Biochemist: The target is the bacterial ribosome-associated translation inhibitor RaiA: MAIQIHAKGLTLLDEEKAHAQEKAERILHLSKNAESNESVKVKFEIDKEQGEDKQHQFTCTITLDLPGKVLRAESHNSGVYSAIDDASKKMKAQFQKEKGKGKHM

The starting antibody Fv, with heavy (HC) and light (LC) chains each numbered sequentially, is: VH: EVQLQQSGPELVKPGASVKISCKASGYTFTYDSINWVKQSHGKNLEWIGLISLGNGVTRYNQKFKGKATLTVDKSSRTAYMELLSLTSEDSAVYYCARARGPPGRLLVWGAGTTVTVSS VL: DIQMTQTTSSLSASLGDRVTISCRASQDVSDYLHWYQQKPDGTVNLLIFYADELQSGVPSRFSGSGSGTDYSLTISNLEQEDIATYFCQQLNSFPYTFGGGTKLEIK

Predicted starting complex, target first:
């Protein structure tokens, strides 16, 4: 409901789903601590790309729905776990930058 | 504590099939996968593939597609690997190993099942 | 497939020595690299996960290092029980591949 994990081009293993779930829960926790009682949603989309580029075969896209704005981060890697981890790092960085804009530069 | 009990040694003829079992004992079944590893000549390790114990999803090393088939029986907490059309090149020790947590750490290994293919 | 190379297939050392076992990947594995110990009786133990994290219950004389394509396992203060074959394995990309192993013997 607040966390959605979707895949295209592959069926995720339970351990891959659990890894994405854990990362999503940490992002949601940070966002809810910063947003008082408002609905916050996070979606992970893991896609296996068609083609021969094995180093960028997997894409993880994270969408963070905040009150009044949407943040989006994306990664391309050769493995599912590294795609999830890189996108998660990018999303955390974007969220912290957006939070700093609301107070000062 | 998780333990893996593998079926006993198999002596089989070329062209036959064999089905090796790997029974998991322990508490939680939902996030684990069973990985299968071939050890040739007492040294070389090759990852065959895995099966998720929760949803039955499989991933295979392309080298073993058509040779190995991975299944799971959730009610008996047992994973199986069937090896088809055996040749002398299939003679090896076959391990199952339970991966827990992401990424899949092969934390618990079975004792291995020796398969000997002889004419 | 990512190939994992352990160039040293066999290594002899004395009790109390420090030894280092190398593992090289054919492409970046982003620290998704584990080290296993296979005892002479066939028992396999996980030693190090994520390149440098020590598995619970493993003696602190074992350590891992490296990044990208180059990884190492170091055993300090070598003990008799460390007689084994050591394998690296990458888990960045399917198929998960192993190094060829390094057999450690005590002189």

Structural biologist: All structures and binding changes here are computed predictions, not measurements.

Biochemist: What does HC R59M do?

Structural biologist: It is predicted to be strongly deleterious. In CDR-H2, Arg59 hydrogen-bonds to the target's Thr11 backbone, packs against Leu13 and forms a salt bridge with Glu16. Methionine leaves no reliable docking, probably because it supplies neither the charge nor the hydrogen bond. Arginine stays.

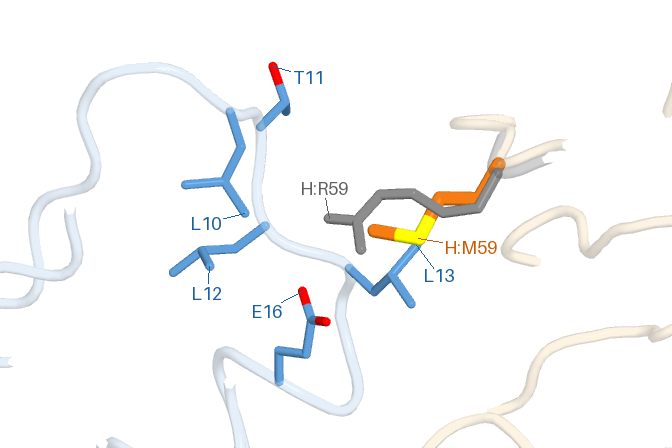
HC R59M overlaid on the parent's pose near target Thr11, Leu13 and Glu16, with the old side chain gray, the new orange and target residues blue. The close-ups each come from a single predicted structure, whose polar contacts are dashed; the text goes by what most predictions agree on, which may be fewer bonds.

Biochemist: And HC R100Y, in CDR-H3?

Structural biologist: This change is predicted to be beneficial and enters the parent sequence. Neither side chain touches the target consistently. Elsewhere, HC Asn55 loses its bonds to target Asp14, and HC Asp32 nears the like-charged Glu15, so the contacts don't explain the gain.

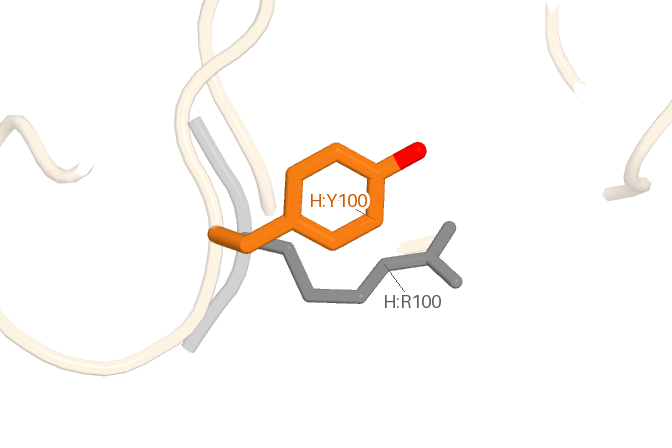
HC R100Y, with no target residue close enough to draw.

Biochemist: What about HC G101P + HC R105P in the same loop?

Structural biologist: The pair is predicted to be deleterious and is dropped. Gly101 only grazes target Glu15, while Arg105 and both prolines make no lasting contact. HC Asn55 regains target Asp14, but LC Ser93 loses its hydrogen bonds to target Ser78. The prolines may constrain the loop and shift the fit.

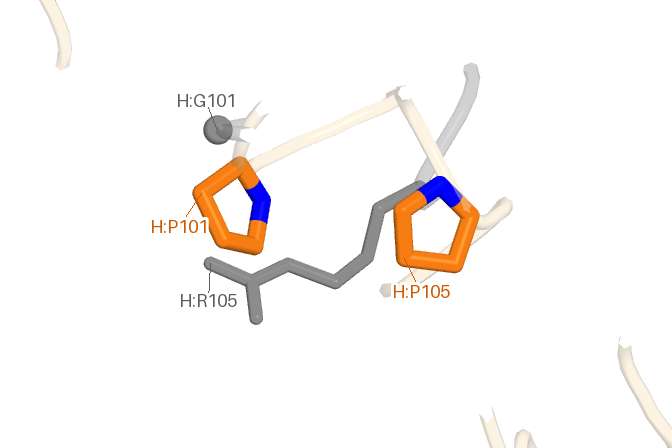
HC G101P + HC R105P, with no target residue within drawing range.

Biochemist: How does HC G54N + LC S30Y fare?

Structural biologist: The prediction is beneficial, and both are carried forward. In CDR-H2, Asn54 donates a hydrogen bond to target Asp14, which glycine did not reach. In CDR-L1, where serine just brushed target Ser82, Tyr30 packs against Ser82 and Asn77 and hydrogen-bonds to the latter. The HC Asp32 approach to target Glu15 also disappears. Either change, or both, could be responsible.

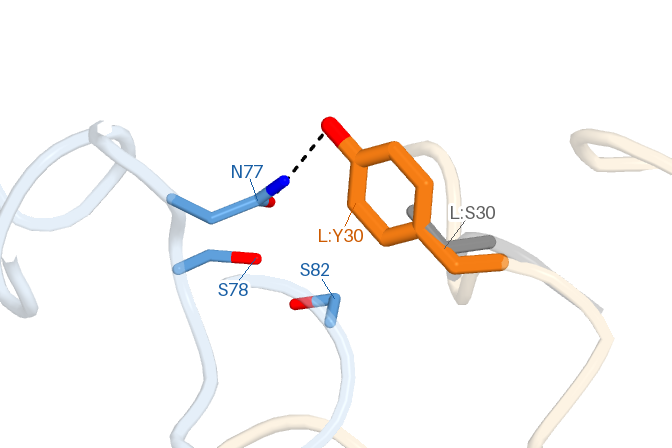
LC S30Y beside target Asn77, Ser78 and Ser82.

Biochemist: What happens with LC D28H nearby?

Structural biologist: It is predicted to be neutral, so the parent sequence stands. Aspartate skims target Ser78, histidine has no stable contact, and LC Tyr30 stops packing on target Asn77. This position seems peripheral.

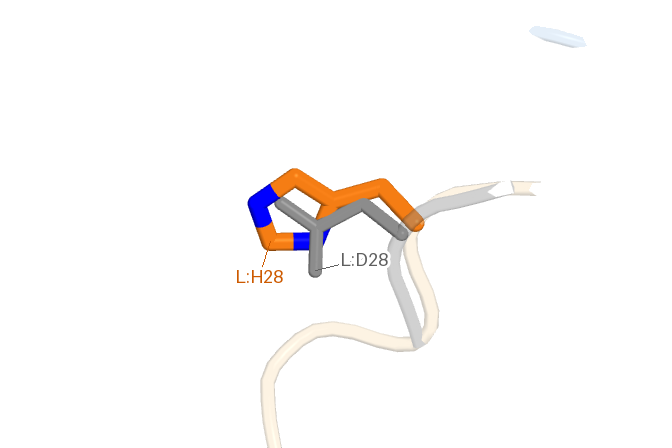
LC D28H, with no target residue near enough to show.

Biochemist: And HC T30Y, in CDR-H1?

Structural biologist: A neutral effect is predicted, and threonine remains. It only glances off target Asp14, and the larger tyrosine finds no regular partner.

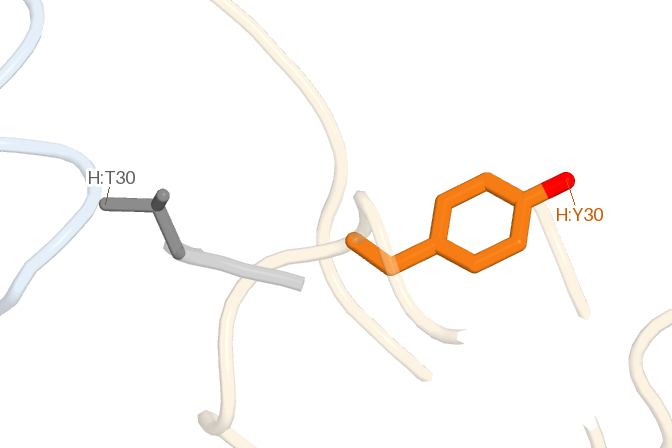
HC T30Y, with the old binder overlaid on the new pose and no target residue in range.

Biochemist: What comes of HC R59Y + LC Y30N?

Structural biologist: Together they are predicted to be strongly deleterious and are discarded. No dependable pose emerges. HC Tyr59 cannot replace the salt bridge to target Glu16, and LC Asn30 lacks the ring that lay against target Asn77 and Ser82. The first round suggests losing arginine could suffice, leaving asparagine's effect unknown.

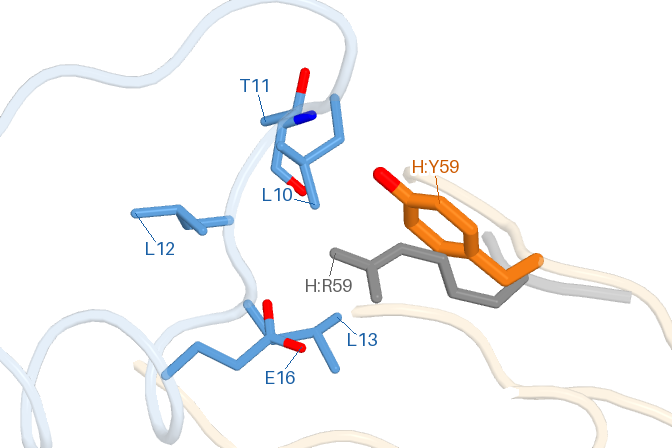
HC R59Y overlaid on the parent's pose near target Thr11, Leu13 and Glu16.

Biochemist: How about HC Y31R + LC N92R?

Structural biologist: This round is predicted to be highly deleterious, so neither is kept. HC Tyr31 rests on target Glu15 and Ala18, and LC Asn92, in CDR-L3, hydrogen-bonds to target Ser78 and Ser82. With the arginines, the complex has no convincing arrangement. Long, charged side chains may fit poorly at either site.

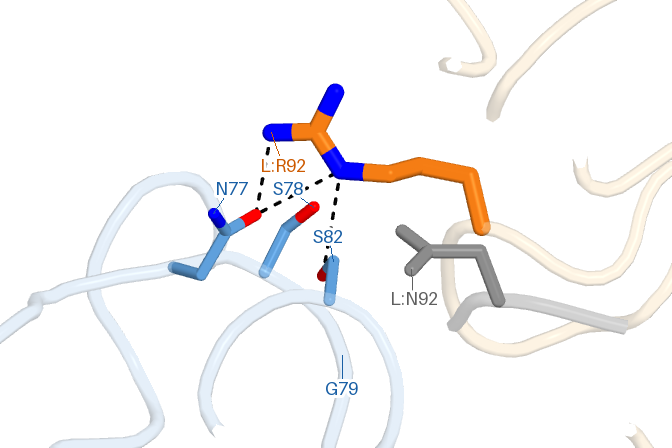
LC N92R with target Asn77, Ser78, Gly79 and Ser82.

Biochemist: And LC N92Q?

Structural biologist: Glutamine is predicted to be beneficial and joins the parent sequence. It keeps the hydrogen bonds to target Ser78 and Ser82 and adds one to Asn77, plausibly because an extra methylene extends the amide's reach. The HC Gly104 backbone also gains a hydrogen bond to target Tyr81, though LC Tyr30 no longer packs on target Asn77.

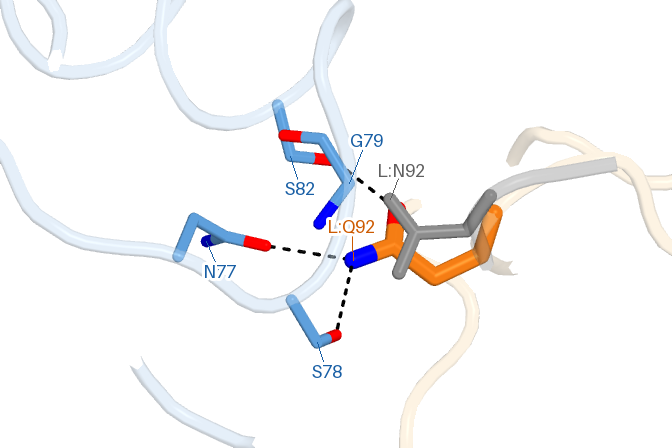
LC N92Q among target Asn77, Ser78, Gly79 and Ser82.

Biochemist: What does HC F29L + LC Y96L give?

Structural biologist: A beneficial result is predicted, and both are adopted. HC position 29 has no persistent target contact either way, and LC Leu96 gives up tyrosine's faint touch on target Glu16. LC Leu91 now packs against target Tyr81, while HC Val57 leaves target Leu13. The gain may come indirectly, from the loops settling differently.

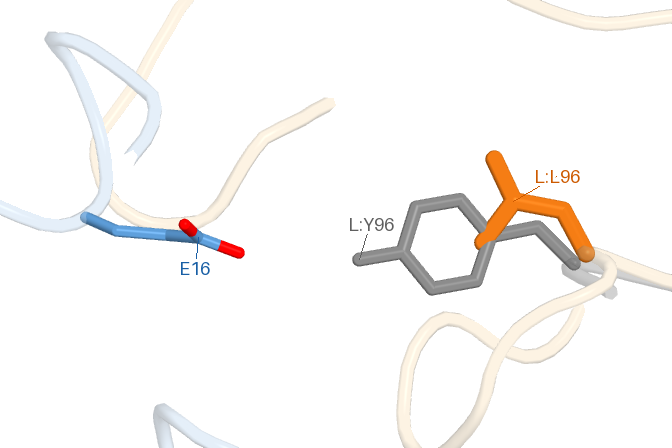
LC Y96L near target Glu16.

Biochemist: What about HC P102V, in CDR-H3?

Structural biologist: It is predicted to be sharply deleterious, so proline is retained. Its ring lies against Ala18 and His19 on a target helix. Valine loses that packing, and the HC Gly104 bond to target Tyr81 goes too. Proline probably both fills the site and holds the loop's shape.

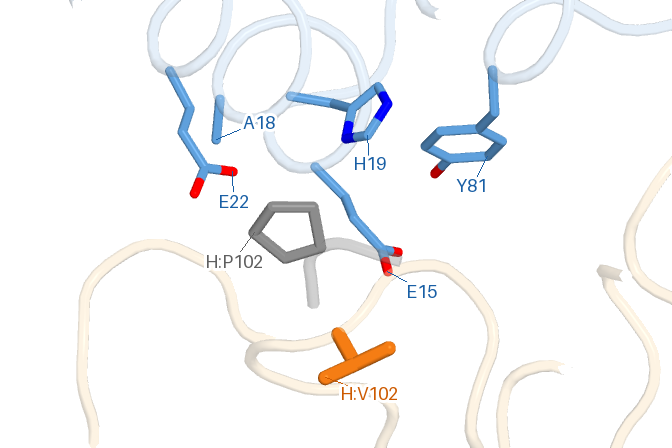
HC P102V with target Glu15, Ala18, His19, Glu22 and Tyr81.

Biochemist: And LC Q92T?

Structural biologist: Threonine is predicted to be strongly deleterious and is set aside. Glutamine's hydrogen bonds to target Asn77, Ser78 and Ser82 give way to packing and a backbone bond at Ser82 alone. HC Pro103 and Gly104 both lose target Tyr81, and new contacts from LC Tyr30 and Tyr32 to target Asp86 and His19, respectively, don't compensate. This polar patch seems to prefer an amide with enough reach.

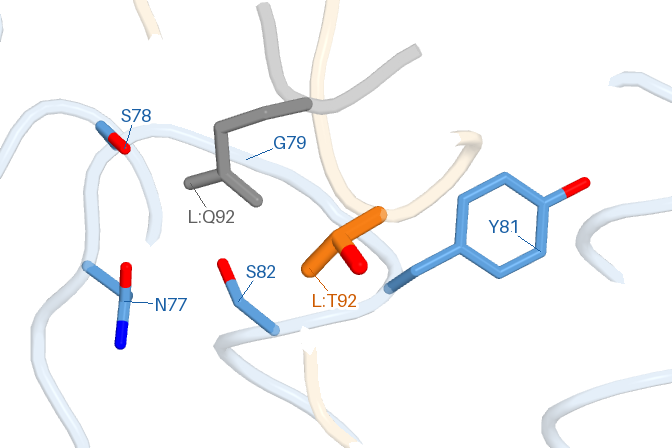
LC Q92T with target Asn77, Ser78, Gly79, Tyr81 and Ser82.

Biochemist: How does its neighbor respond to LC L91F?

Structural biologist: The predicted effect is heavily deleterious, and leucine stays. Both side chains pack on target Tyr81, but with phenylalanine HC Gly104 loses its bond to that tyrosine and HC Pro102 comes off target Ala18. Although HC Val57 recovers target Leu13, the bigger ring may crowd CDR-H3.

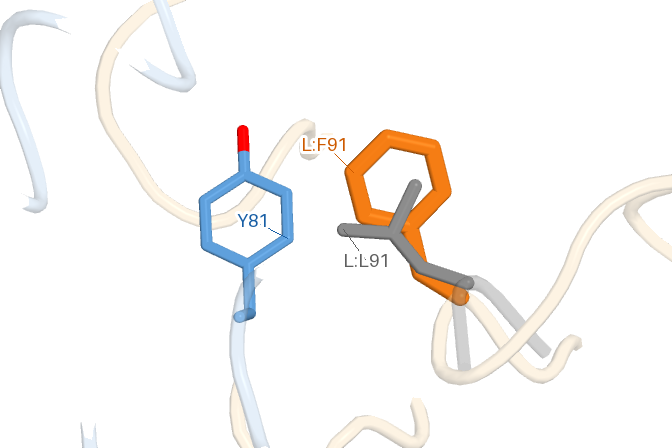
LC L91F beside target Tyr81.

Biochemist: What follows from HC R59L + HC G104S?

Structural biologist: They are predicted to be severely deleterious and go no further. The variant has no trustworthy pose. Leucine cannot reproduce arginine's polar links to target Thr11 and Glu16, and serine might disturb the backbone that bonds to target Tyr81. Serine's own cost can't be separated out.

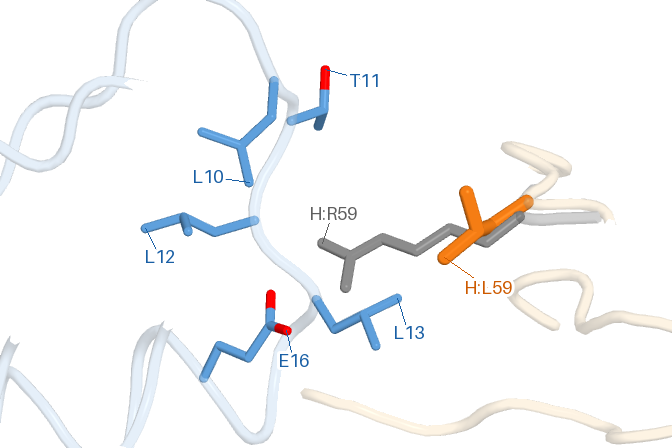
HC R59L overlaid on the parent's pose near target Thr11, Leu13 and Glu16.

Biochemist: And LC Q27K + LC Y32N, both in CDR-L1?

Structural biologist: Strongly deleterious is the prediction, so the parent sequence is unchanged. Gln27 hydrogen-bonds to target Gln55, while Tyr32 packs on target Tyr81 and hydrogen-bonds to Asp85. The variant docks too uncertainly to assign contacts. Asparagine is probably too short to do both of tyrosine's jobs, though lysine may also contribute.

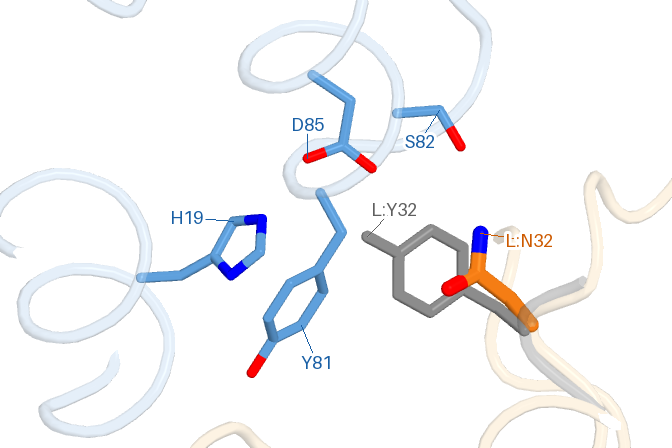
LC Y32N overlaid on the parent's pose near target His19, Tyr81, Ser82 and Asp85.

Biochemist: What about HC Y31S + HC R59S?

Structural biologist: This combination is predicted to be very deleterious and is not taken up. Tyr31 spans target Asp14, Glu15 and Ala18, whereas Ser31 covers only Asp14. Ser59 merely grazes target Leu13, without arginine's bonds to Thr11 and Glu16. New contacts elsewhere, including HC Ser52 with target Asp14 and LC Phe94 with target Leu13, apparently cannot offset the losses.

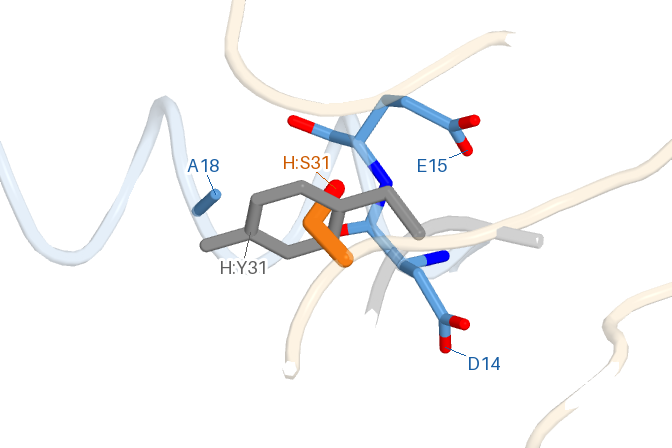
HC Y31S with target Asp14, Glu15 and Ala18.

Biochemist: And HC S33A + LC Y50W?

Structural biologist: The round is predicted to be deleterious, and both are left out. In CDR-H1, alanine lacks the hydroxyl that bonds to target Glu15. In CDR-L2, tryptophan packs on target His19, where tyrosine only brushed Asp85. The lost hydrogen bond may outweigh the new packing, but neither change is seen alone.

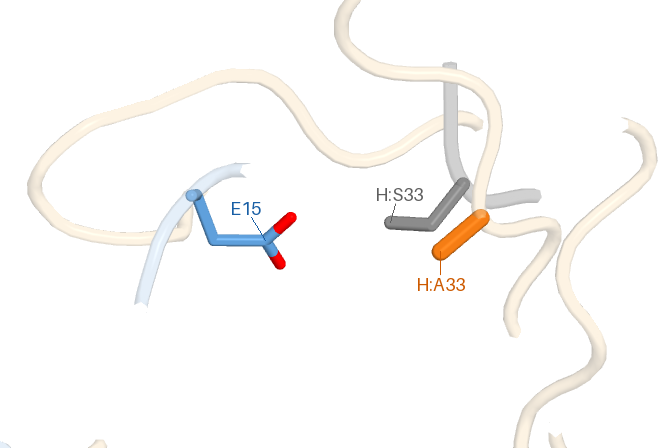
HC S33A near target Glu15.

Biochemist: Which design comes out best overall?

Structural biologist: The one carrying HC F29L + HC G54N + HC R100Y and LC S30Y + LC N92Q + LC Y96L. It has a confidently modelled interface and is predicted to bind far better than the start: VH: EVQLQQSGPELVKPGASVKISCKASGYTLTYDSINWVKQSHGKNLEWIGLISLNNGVTRYNQKFKGKATLTVDKSSRTAYMELLSLTSEDSAVYYCARAYGPPGRLLVWGAGTTVTVSS VL: DIQMTQTTSSLSASLGDRVTISCRASQDVYDYLHWYQQKPDGTVNLLIFYADELQSGVPSRFSGSGSGTDYSLTISNLEQEDIATYFCQQLQSFPLTFGGGTKLEIK

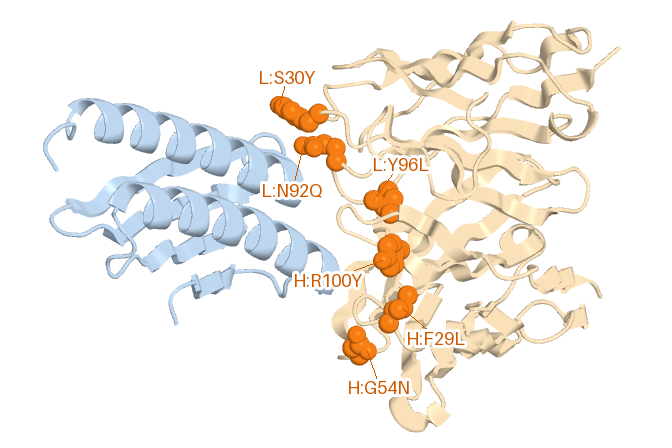
The final complex, with the target pale blue, the binder pale orange and side chains that differ from the start as orange spheres.

Biochemist: So what does this target want from a binder?

Structural biologist: The predictions favor holding two patches. Along target Thr11 to His19, they favor arginine at HC 59, combining a salt bridge, a hydrogen bond and packing; every variant without it fares far worse. Proline at HC 102 and, less certainly, tyrosine at HC 31 cover the helix. Small hydrogen-bond donors, HC Asn54 and Ser33, appear to suit target Asp14 and Glu15.

Along target Asn77 to Asp85, they favor glutamine at LC 92 and leucine at LC 91, with support from LC Tyr30 and Tyr32. HC Pro103 and Gly104 help surround target Tyr81, and each variant that loses the Gly104 bond does much worse.

They argue against removing the arginine, shortening LC 92 to threonine, enlarging LC 91 to phenylalanine, or disturbing CDR-H3 by replacing Pro102 or adding the proline pair. Extra bulk at peripheral LC 28 or HC 30 brings no predicted benefit.